# Reading a nanobody interface with a Porphyromonas DUF1858 protein

The target is a DUF1858 domain-containing protein from Porphyromonas.

Target sequence: MTDTTPLLITPETKVGTMLDRYPELIDTLVSLSDRYRNLTNPILRKSVAPRTPLKLAAQMGGVDLALLVNTLRQAVGQPLLDLPK

Starting nanobody (VHH), numbered sequentially along the chain: EVQLVESGGGVVQPGGSLRLSCAASGFTFSSYNMYWYRQAAGIERELIASISPEGETHYVDSVKGRFTISRDNSENTMYLQMNSLRAEDTGLYYCAKVPYEDLLLAPLFFPESLVWGQGTLVTVSS

Co-folded model of the target and the binder:
């Protein structure tokens, strides 16, 4: 996603869209859970990641949603969100 | 009973070619994305190629231009043509499918839940 507005990282943000804008975040994701390691495979990055919001990635990866979203936001300099547990 | 049976593996010199087959039964083959994985000794299975029901193909960079995935829906068979083989291509080659047509998250998060064949061994050595 390349446009005139910043890409805000929220629970609804698609993993593929986020990684297209911020490719460096793949390392952050893998550090949070080994279940994200398959995002380094370009077949899966292209086919599955565009359909996967961060809230689903948290559930599937076994990572607390607030931790996932706010670690990613901090890595790109976005203010933290107050997310429910 | 769902079955995937790979064949066509063998020993080949570097620069050589092999054609692998994956014979499928017990499900509607033409409706599924199909996948080739490989596993070198001591590492995890790696997804290397995919083909959609419509014939759209994707590859990892390490095999792109050398390997060609294809399918024949009338024969319920998927193929992998492997050209310009290298020593690093040595390993067990598996065909795979998701357990249900719409479970496309499984290769990303739960590759252990895929339906796997038994594998066919490819050895590239001089």

All structures and binding effects here are computed estimates that only experiments could confirm.

## CDR2 and CDR3

Problem: Is the nanobody's Y59->F variant worth synthesizing for tighter binding?

Solution: Probably not, as predicted binding looks unchanged. In CDR2, Y59 only grazes target I43, and phenylalanine does the same. The tyrosine hydroxyl seems to contribute little, and the starting design stays in place.

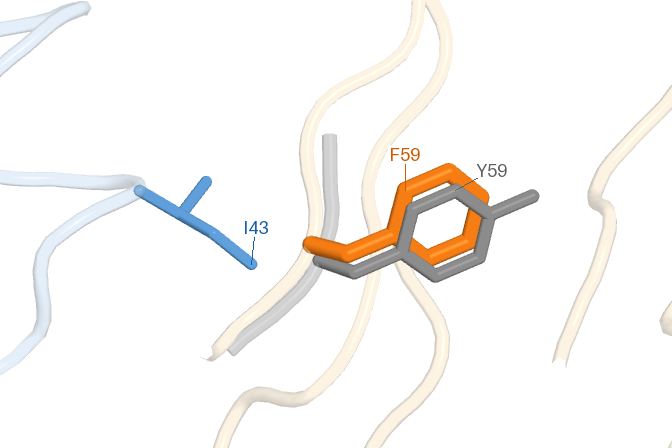
Y59->F beside target I43, with the old side chain in gray, the new one in orange and target residues in blue. Each close-up shows one of several predicted models, with close polar atoms joined by dashes; a bond that most other predictions lack is treated as absent in the text.

Problem: Is Y100->G affinity-enhancing, affinity-reducing or affinity-neutral?

Solution: It is predicted to be affinity-reducing. Y100 in CDR3 has no lasting contact with the target, and the glycine variant cannot be placed reliably, so contacts do not explain the loss. Trading a ring for flexible glycine may loosen the loop.

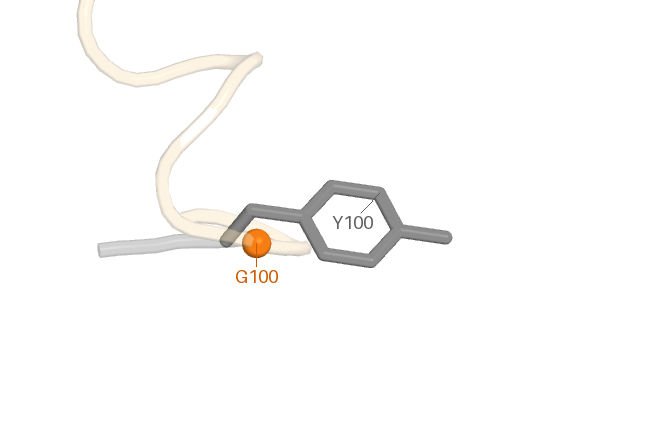
Y100->G laid onto the earlier design's pose, with no target residue close enough to draw.

Problem: How should H58->K rank against the best design so far?

Solution: Above it in predicted binding, so K58 is carried forward. The CDR2 histidine rests against I43 and K46 on a target helix, while lysine lies against target I43 and S47. Its long, flexible chain may fit this surface better than a rigid ring. None of these neighbours is acidic, so charge pairing is an unlikely explanation.

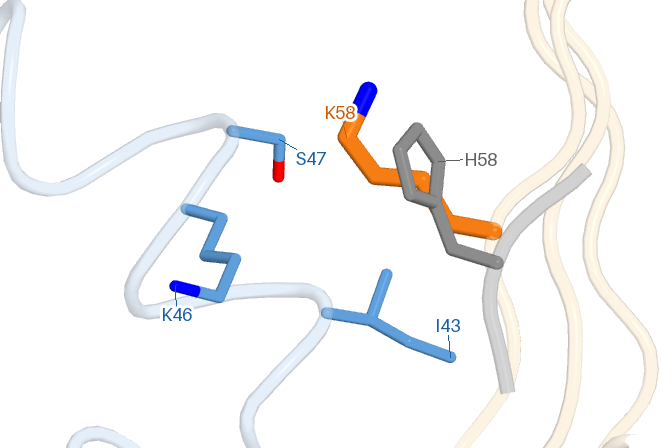
H58->K with target I43, K46 and S47.

Problem: After F109->E and P111->T, does the nanobody bind more or less avidly?

Solution: Far less avidly, the prediction says. F109 in CDR3 nestles among target Y36, T52, A57 and M60, whereas P111 only brushes target N38. The variant has no dependable bound structure. A charge in that largely nonpolar patch is a plausible cause, but losing proline's rigidity could also matter.

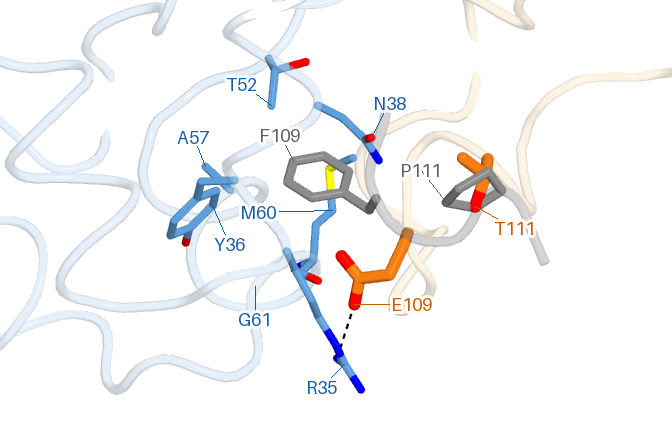
F109->E and P111->T with target residues including Y36, N38, T52, A57 and M60.

Problem: Would a variant with S50->D and E112->L be worth making for tighter binding?

Solution: No, it is expected to bind far worse. S50 in CDR2 skims target I43, and E112 in CDR3 just reaches target R35. The variant's placement is uncertain. Aspartate may be uncomfortable beside a greasy isoleucine, and leucine removes a negative charge near an arginine, but the effects cannot be separated.

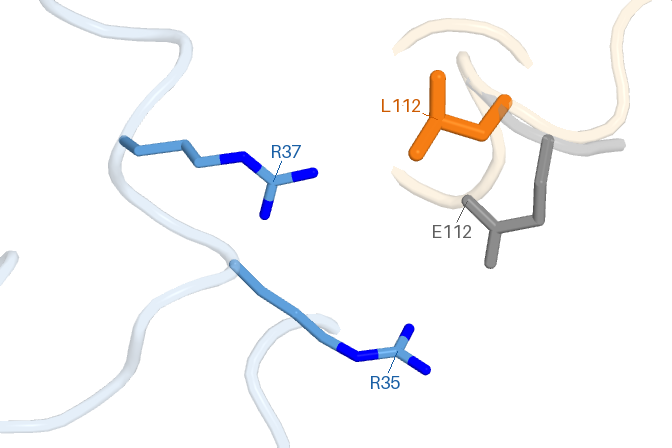
E112->L laid onto the earlier design's pose, with target R35 and R37.

Problem: Does P53->S enhance affinity, reduce it or leave it alone?

Solution: It comes out affinity-neutral in the prediction and is not kept. Neither proline nor serine at this CDR2 position holds a contact with the target, which fits the lack of effect.

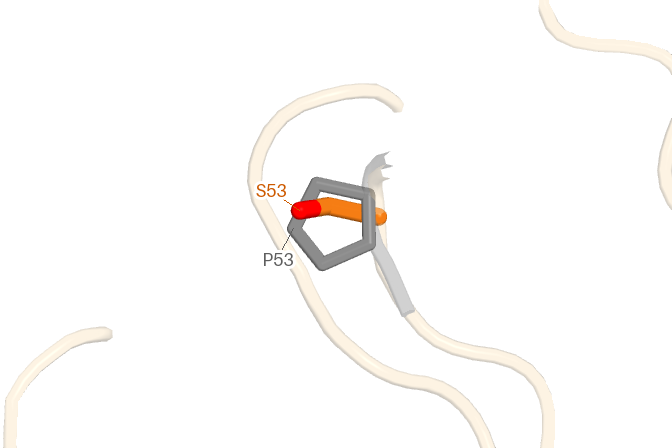
P53->S, with no target residue near enough to show.

Problem: Where does L105->D rank against the best design so far?

Solution: Far below it in computed binding. L105 in CDR3 covers target T52, L56 and M60, while aspartate makes only glancing contact with target V48. A short, charged side chain probably prefers water to this hydrophobic surface.

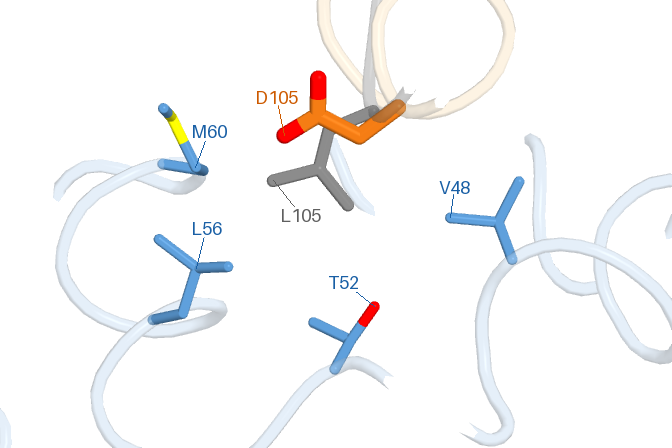
L105->D with target V48, T52, L56 and M60.

Problem: With K58->H and F110->Y together, is binding more or less avid?

Solution: Much less avid, as modelled, and no trustworthy pose emerges. The first edit undoes the earlier gain beside target I43 and S47. The second adds a hydroxyl to a CDR3 ring that leans on target M60. The reversal probably accounts for some of the loss, leaving tyrosine's share unknown.

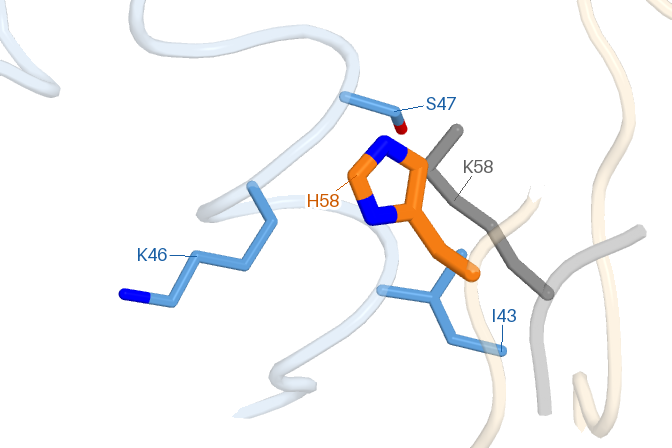
K58->H with target I43, K46 and S47.

Problem: Does the pair L108->F and F110->N merit synthesis if tighter binding is the goal?

Solution: No, predicted binding is far worse. L108 makes a backbone hydrogen bond to target N38 and fits against target N38, L39 and V48, while F110 meets target M60. The variant cannot be positioned with confidence. Phenylalanine might crowd the leucine's site, and asparagine offers methionine little nonpolar surface, so either edit could be responsible.

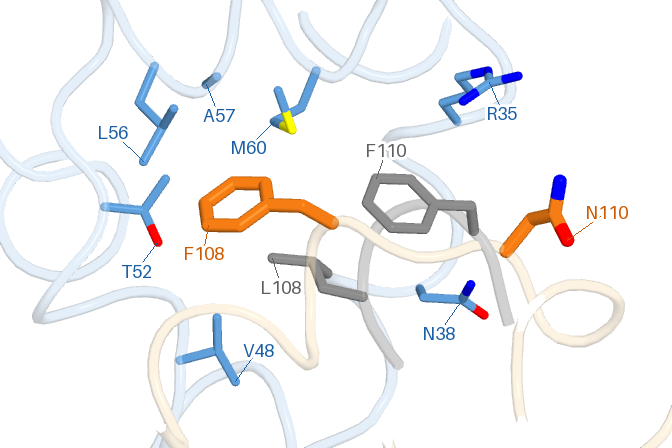
L108->F and F110->N laid onto the earlier design's pose, with target residues including N38, V48 and M60.

## CDR1

Problem: How should S31->N be classed: affinity-enhancing, reducing or neutral?

Solution: Neutral, by prediction, and S31 stays. This CDR1 position makes no consistent target contact with either side chain, so exchanging one small polar residue for another probably has little to disturb.

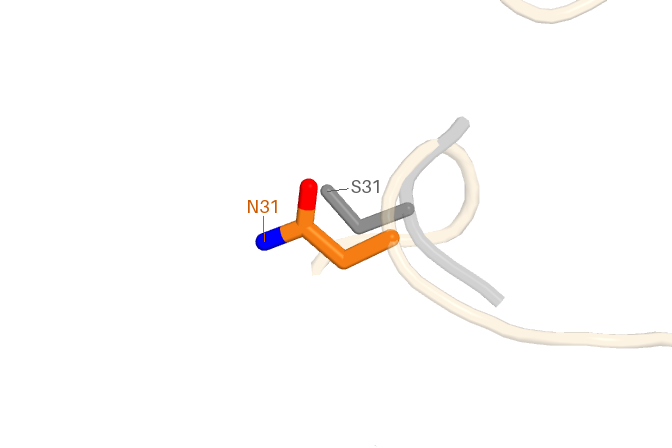
S31->N, with no target residue within drawing range.

## CDR3 and the surface around target M60

Problem: How does F109->L rank beside the best design so far?

Solution: Below it in predicted binding. Leucine gives up the ring's contacts with target Y36, T52, A57 and M60 and merely brushes target R35. Nanobody P107 also loses its contact with target L44. Being hydrophobic is apparently not enough here, and the ring's size and flat shape probably matter too.

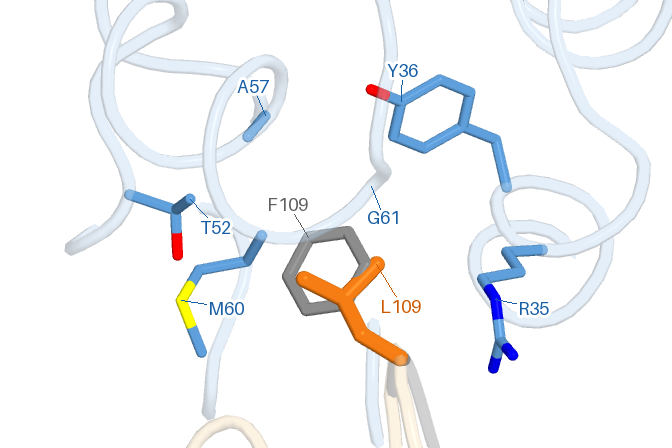
F109->L with target residues including R35, Y36, T52, A57 and M60.

Problem: Does F110->E make the nanobody bind more or less avidly?

Solution: Far less avidly, according to the computation. F110 lies against target M60, and with glutamate there is no convincing bound arrangement. This single edit shows that the position matters in its own right, probably because methionine's nonpolar side chain suits a ring much better than a carboxylate.

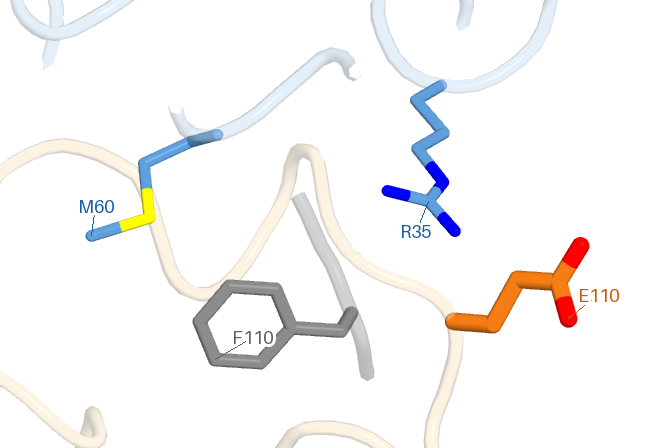
F110->E with target R35 and M60.

Problem: Is L105->Y worth synthesizing for a tighter binder?

Solution: Yes, likely so: predicted binding improves, and Y105 joins K58 in the best design so far. Leucine touches target T52, L56 and M60, whereas tyrosine settles on target L56, so the contacts alone do not explain the gain. A broad aromatic face may cover this nonpolar surface well, which would also fit aspartate's poor showing.

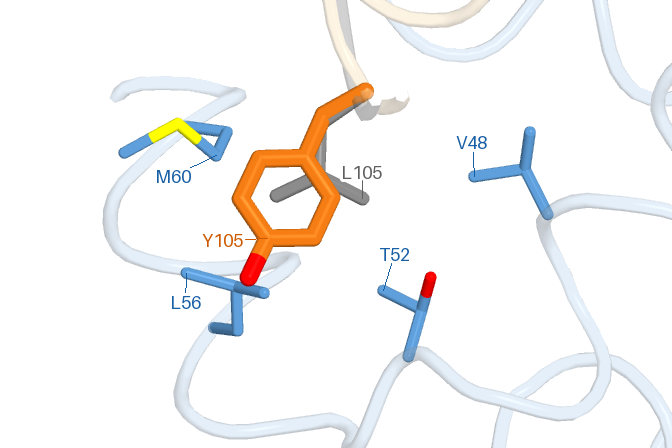
L105->Y with target V48, T52, L56 and M60.

Problem: Taken together, are F109->W and F110->E affinity-enhancing, reducing or neutral?

Solution: Strongly affinity-reducing, as computed. Tryptophan still meets target Y36 and M60 but loses T52 and A57, along with the backbone hydrogen bond that F109 now makes to target R35. Glutamate abandons F110's contacts with target R35 and M60.

Elsewhere, nanobody L108 gains target L44 as P107 loses it, K58 leaves target S47, and the salt bridge from framework E44 to target R37 breaks. F110->E is already very damaging alone, so tryptophan's own effect remains unclear.

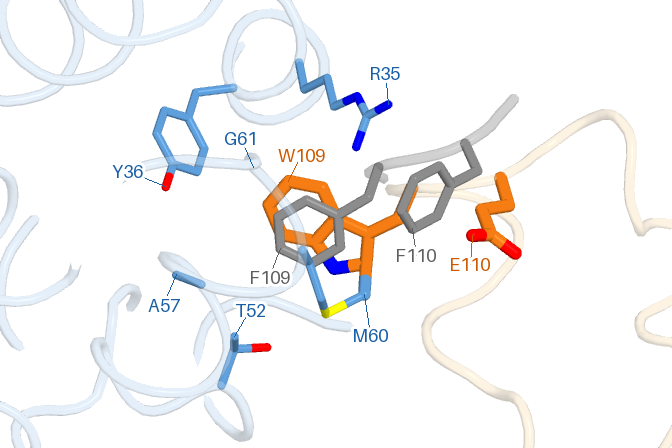
F109->W and F110->E with target residues including R35, Y36, T52, A57 and M60.

Problem: Where should P107->L with F110->Y be placed relative to the best design so far?

Solution: Below it for predicted binding. Leucine retains proline's contact with target L44, and tyrosine keeps target R35 and M60 while adding a hydrogen bond to the M60 backbone. Nanobody L108 also picks up target L44, though K58 loses target S47. The new contacts may fail to repay the cost of a looser loop or a partly buried hydroxyl, but neither edit is tested alone.

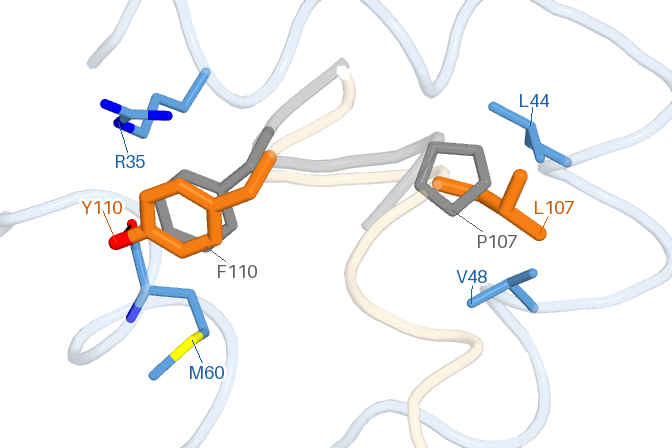
P107->L and F110->Y with target R35, L44, V48 and M60.

Problem: After Y105->R, is the target held more or less avidly?

Solution: Much less avidly, in the model. Tyrosine's contact with target L56 disappears, and arginine lies against target S47, close to the positive charge of target R51. The whole pose shifts, separating nanobody E44, K58 and P107 from target R37, S47 and L44, respectively. Repulsion may contribute, but since aspartate also fares badly, lost nonpolar contact is the likelier common cause.

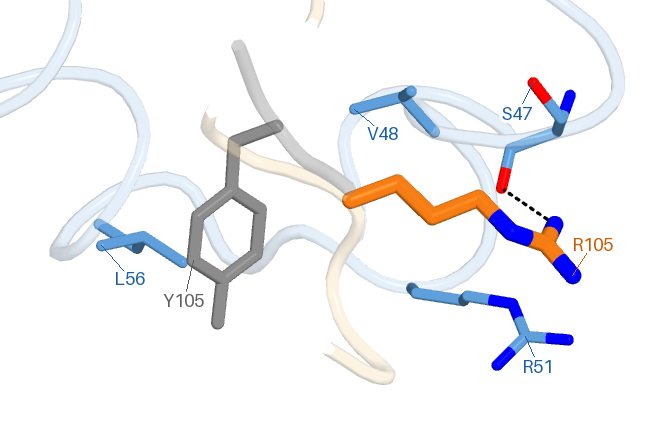
Y105->R with target S47, V48, R51 and L56.

## CDR3 near target R35 and R51

Problem: For tighter binding, is a variant with A106->L and E112->D worth making?

Solution: Yes, it is predicted to bind better, and both edits are carried forward. Neither alanine nor leucine at 106 has a steady partner on the target. E112 forms a salt bridge with target R35 in the preceding design, which the shorter aspartate gives up, and F109's backbone hydrogen bond to that arginine goes too. These contacts do not account for the gain. A change in the loop's preferred shape is possible, but neither edit can take the credit alone.

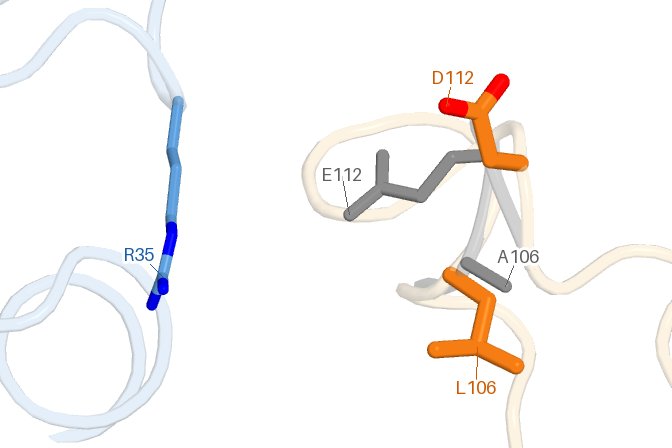
A106->L and E112->D with target R35.

Problem: Which category fits F109->Y: affinity-enhancing, reducing or neutral?

Solution: Affinity-reducing, by a large predicted margin. Phenylalanine sits among target Y36, T52, A57 and M60, and the tyrosine variant has no reliable pose. The only addition is a hydroxyl, which suggests a snug site with no room or hydrogen-bonding partner for it.

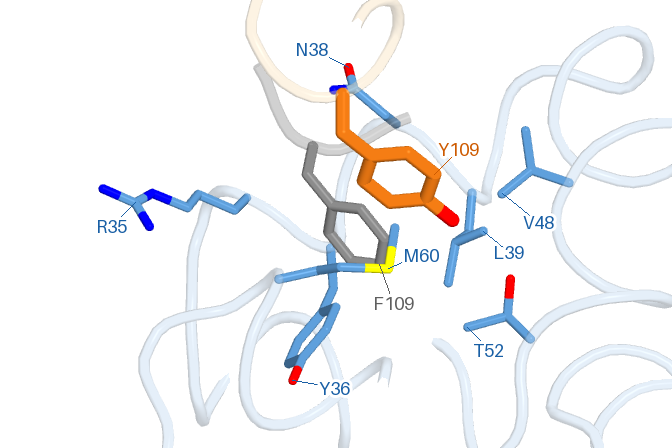
F109->Y with target residues including Y36, L39, T52 and M60.

Problem: How should L104->P rank against the best design so far?

Solution: Below it in expected binding, so L104 stays. Leucine lightly touches target V48 and R51, and proline keeps only the faint V48 contact. So small a difference hardly explains the result. Proline may instead restrict the backbone just ahead of nanobody Y105.

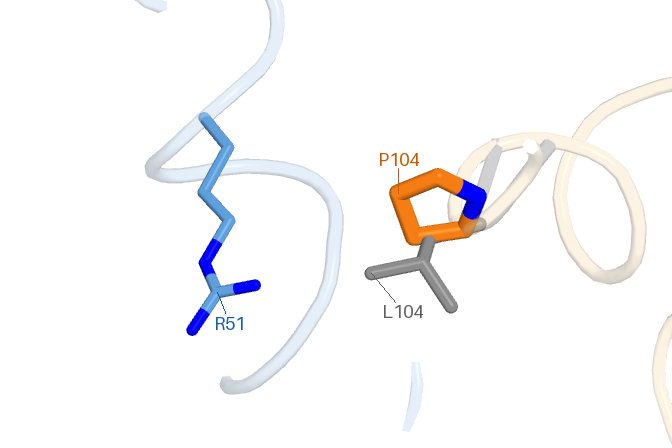
L104->P with target R51.

## The whole interface

The best design overall carries H58->K, L105->Y, A106->L and E112->D. It ranks far above the start in predicted binding, and its interface is modelled with confidence.

Final sequence: EVQLVESGGGVVQPGGSLRLSCAASGFTFSSYNMYWYRQAAGIERELIASISPEGETKYVDSVKGRFTISRDNSENTMYLQMNSLRAEDTGLYYCAKVPYEDLLYLPLFFPDSLVWGQGTLVTVSS

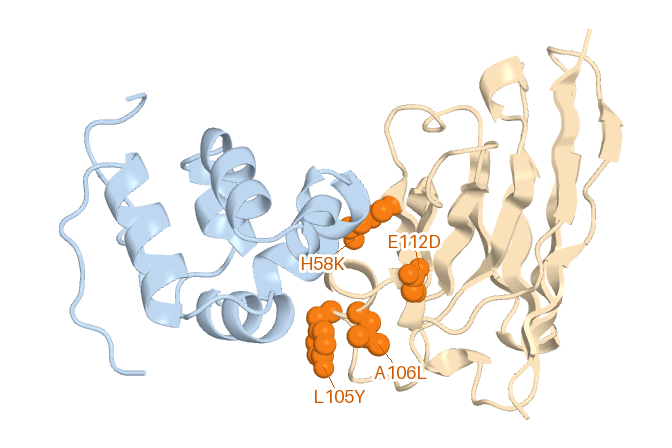
The final complex, with the target in pale blue, the nanobody in pale orange and side chains that differ from the start as orange spheres.

The predictions favor a binder that presents a closely fitted, hydrophobic CDR3. Position 109 prefers phenylalanine against target Y36, T52, A57 and M60, with even leucine and tyrosine falling short. Phenylalanine is also the best-supported choice at 110, beside target R35 and M60. At 105, tyrosine beats leucine, and in the final complex it rests on target M60. P107 on target L44 and L108 on target N38, L39 and V48 complete this stretch. Both look worth keeping, although they are only edited in pairs.

A second patch faces target N41 through S47. Here the predictions prefer lysine to histidine at 58. Framework L47 makes a backbone hydrogen bond to target N41 and covers target I43 and L44, while framework V60 meets target P42 and I43. Nearby, nanobody E44 pairs with target R37, and nanobody K64 sits close to the like charge of target K46. These framework positions are never edited, so their importance is inferred from structure alone.

The edits at 31, 53 and 59 make little predicted difference. The predictions argue against charged side chains at 105, glutamate at 110, and the tested replacements for F109. They also disfavor glycine at 100 and proline at 104, where residues with little direct contact may help hold CDR3 in the shape this target prefers.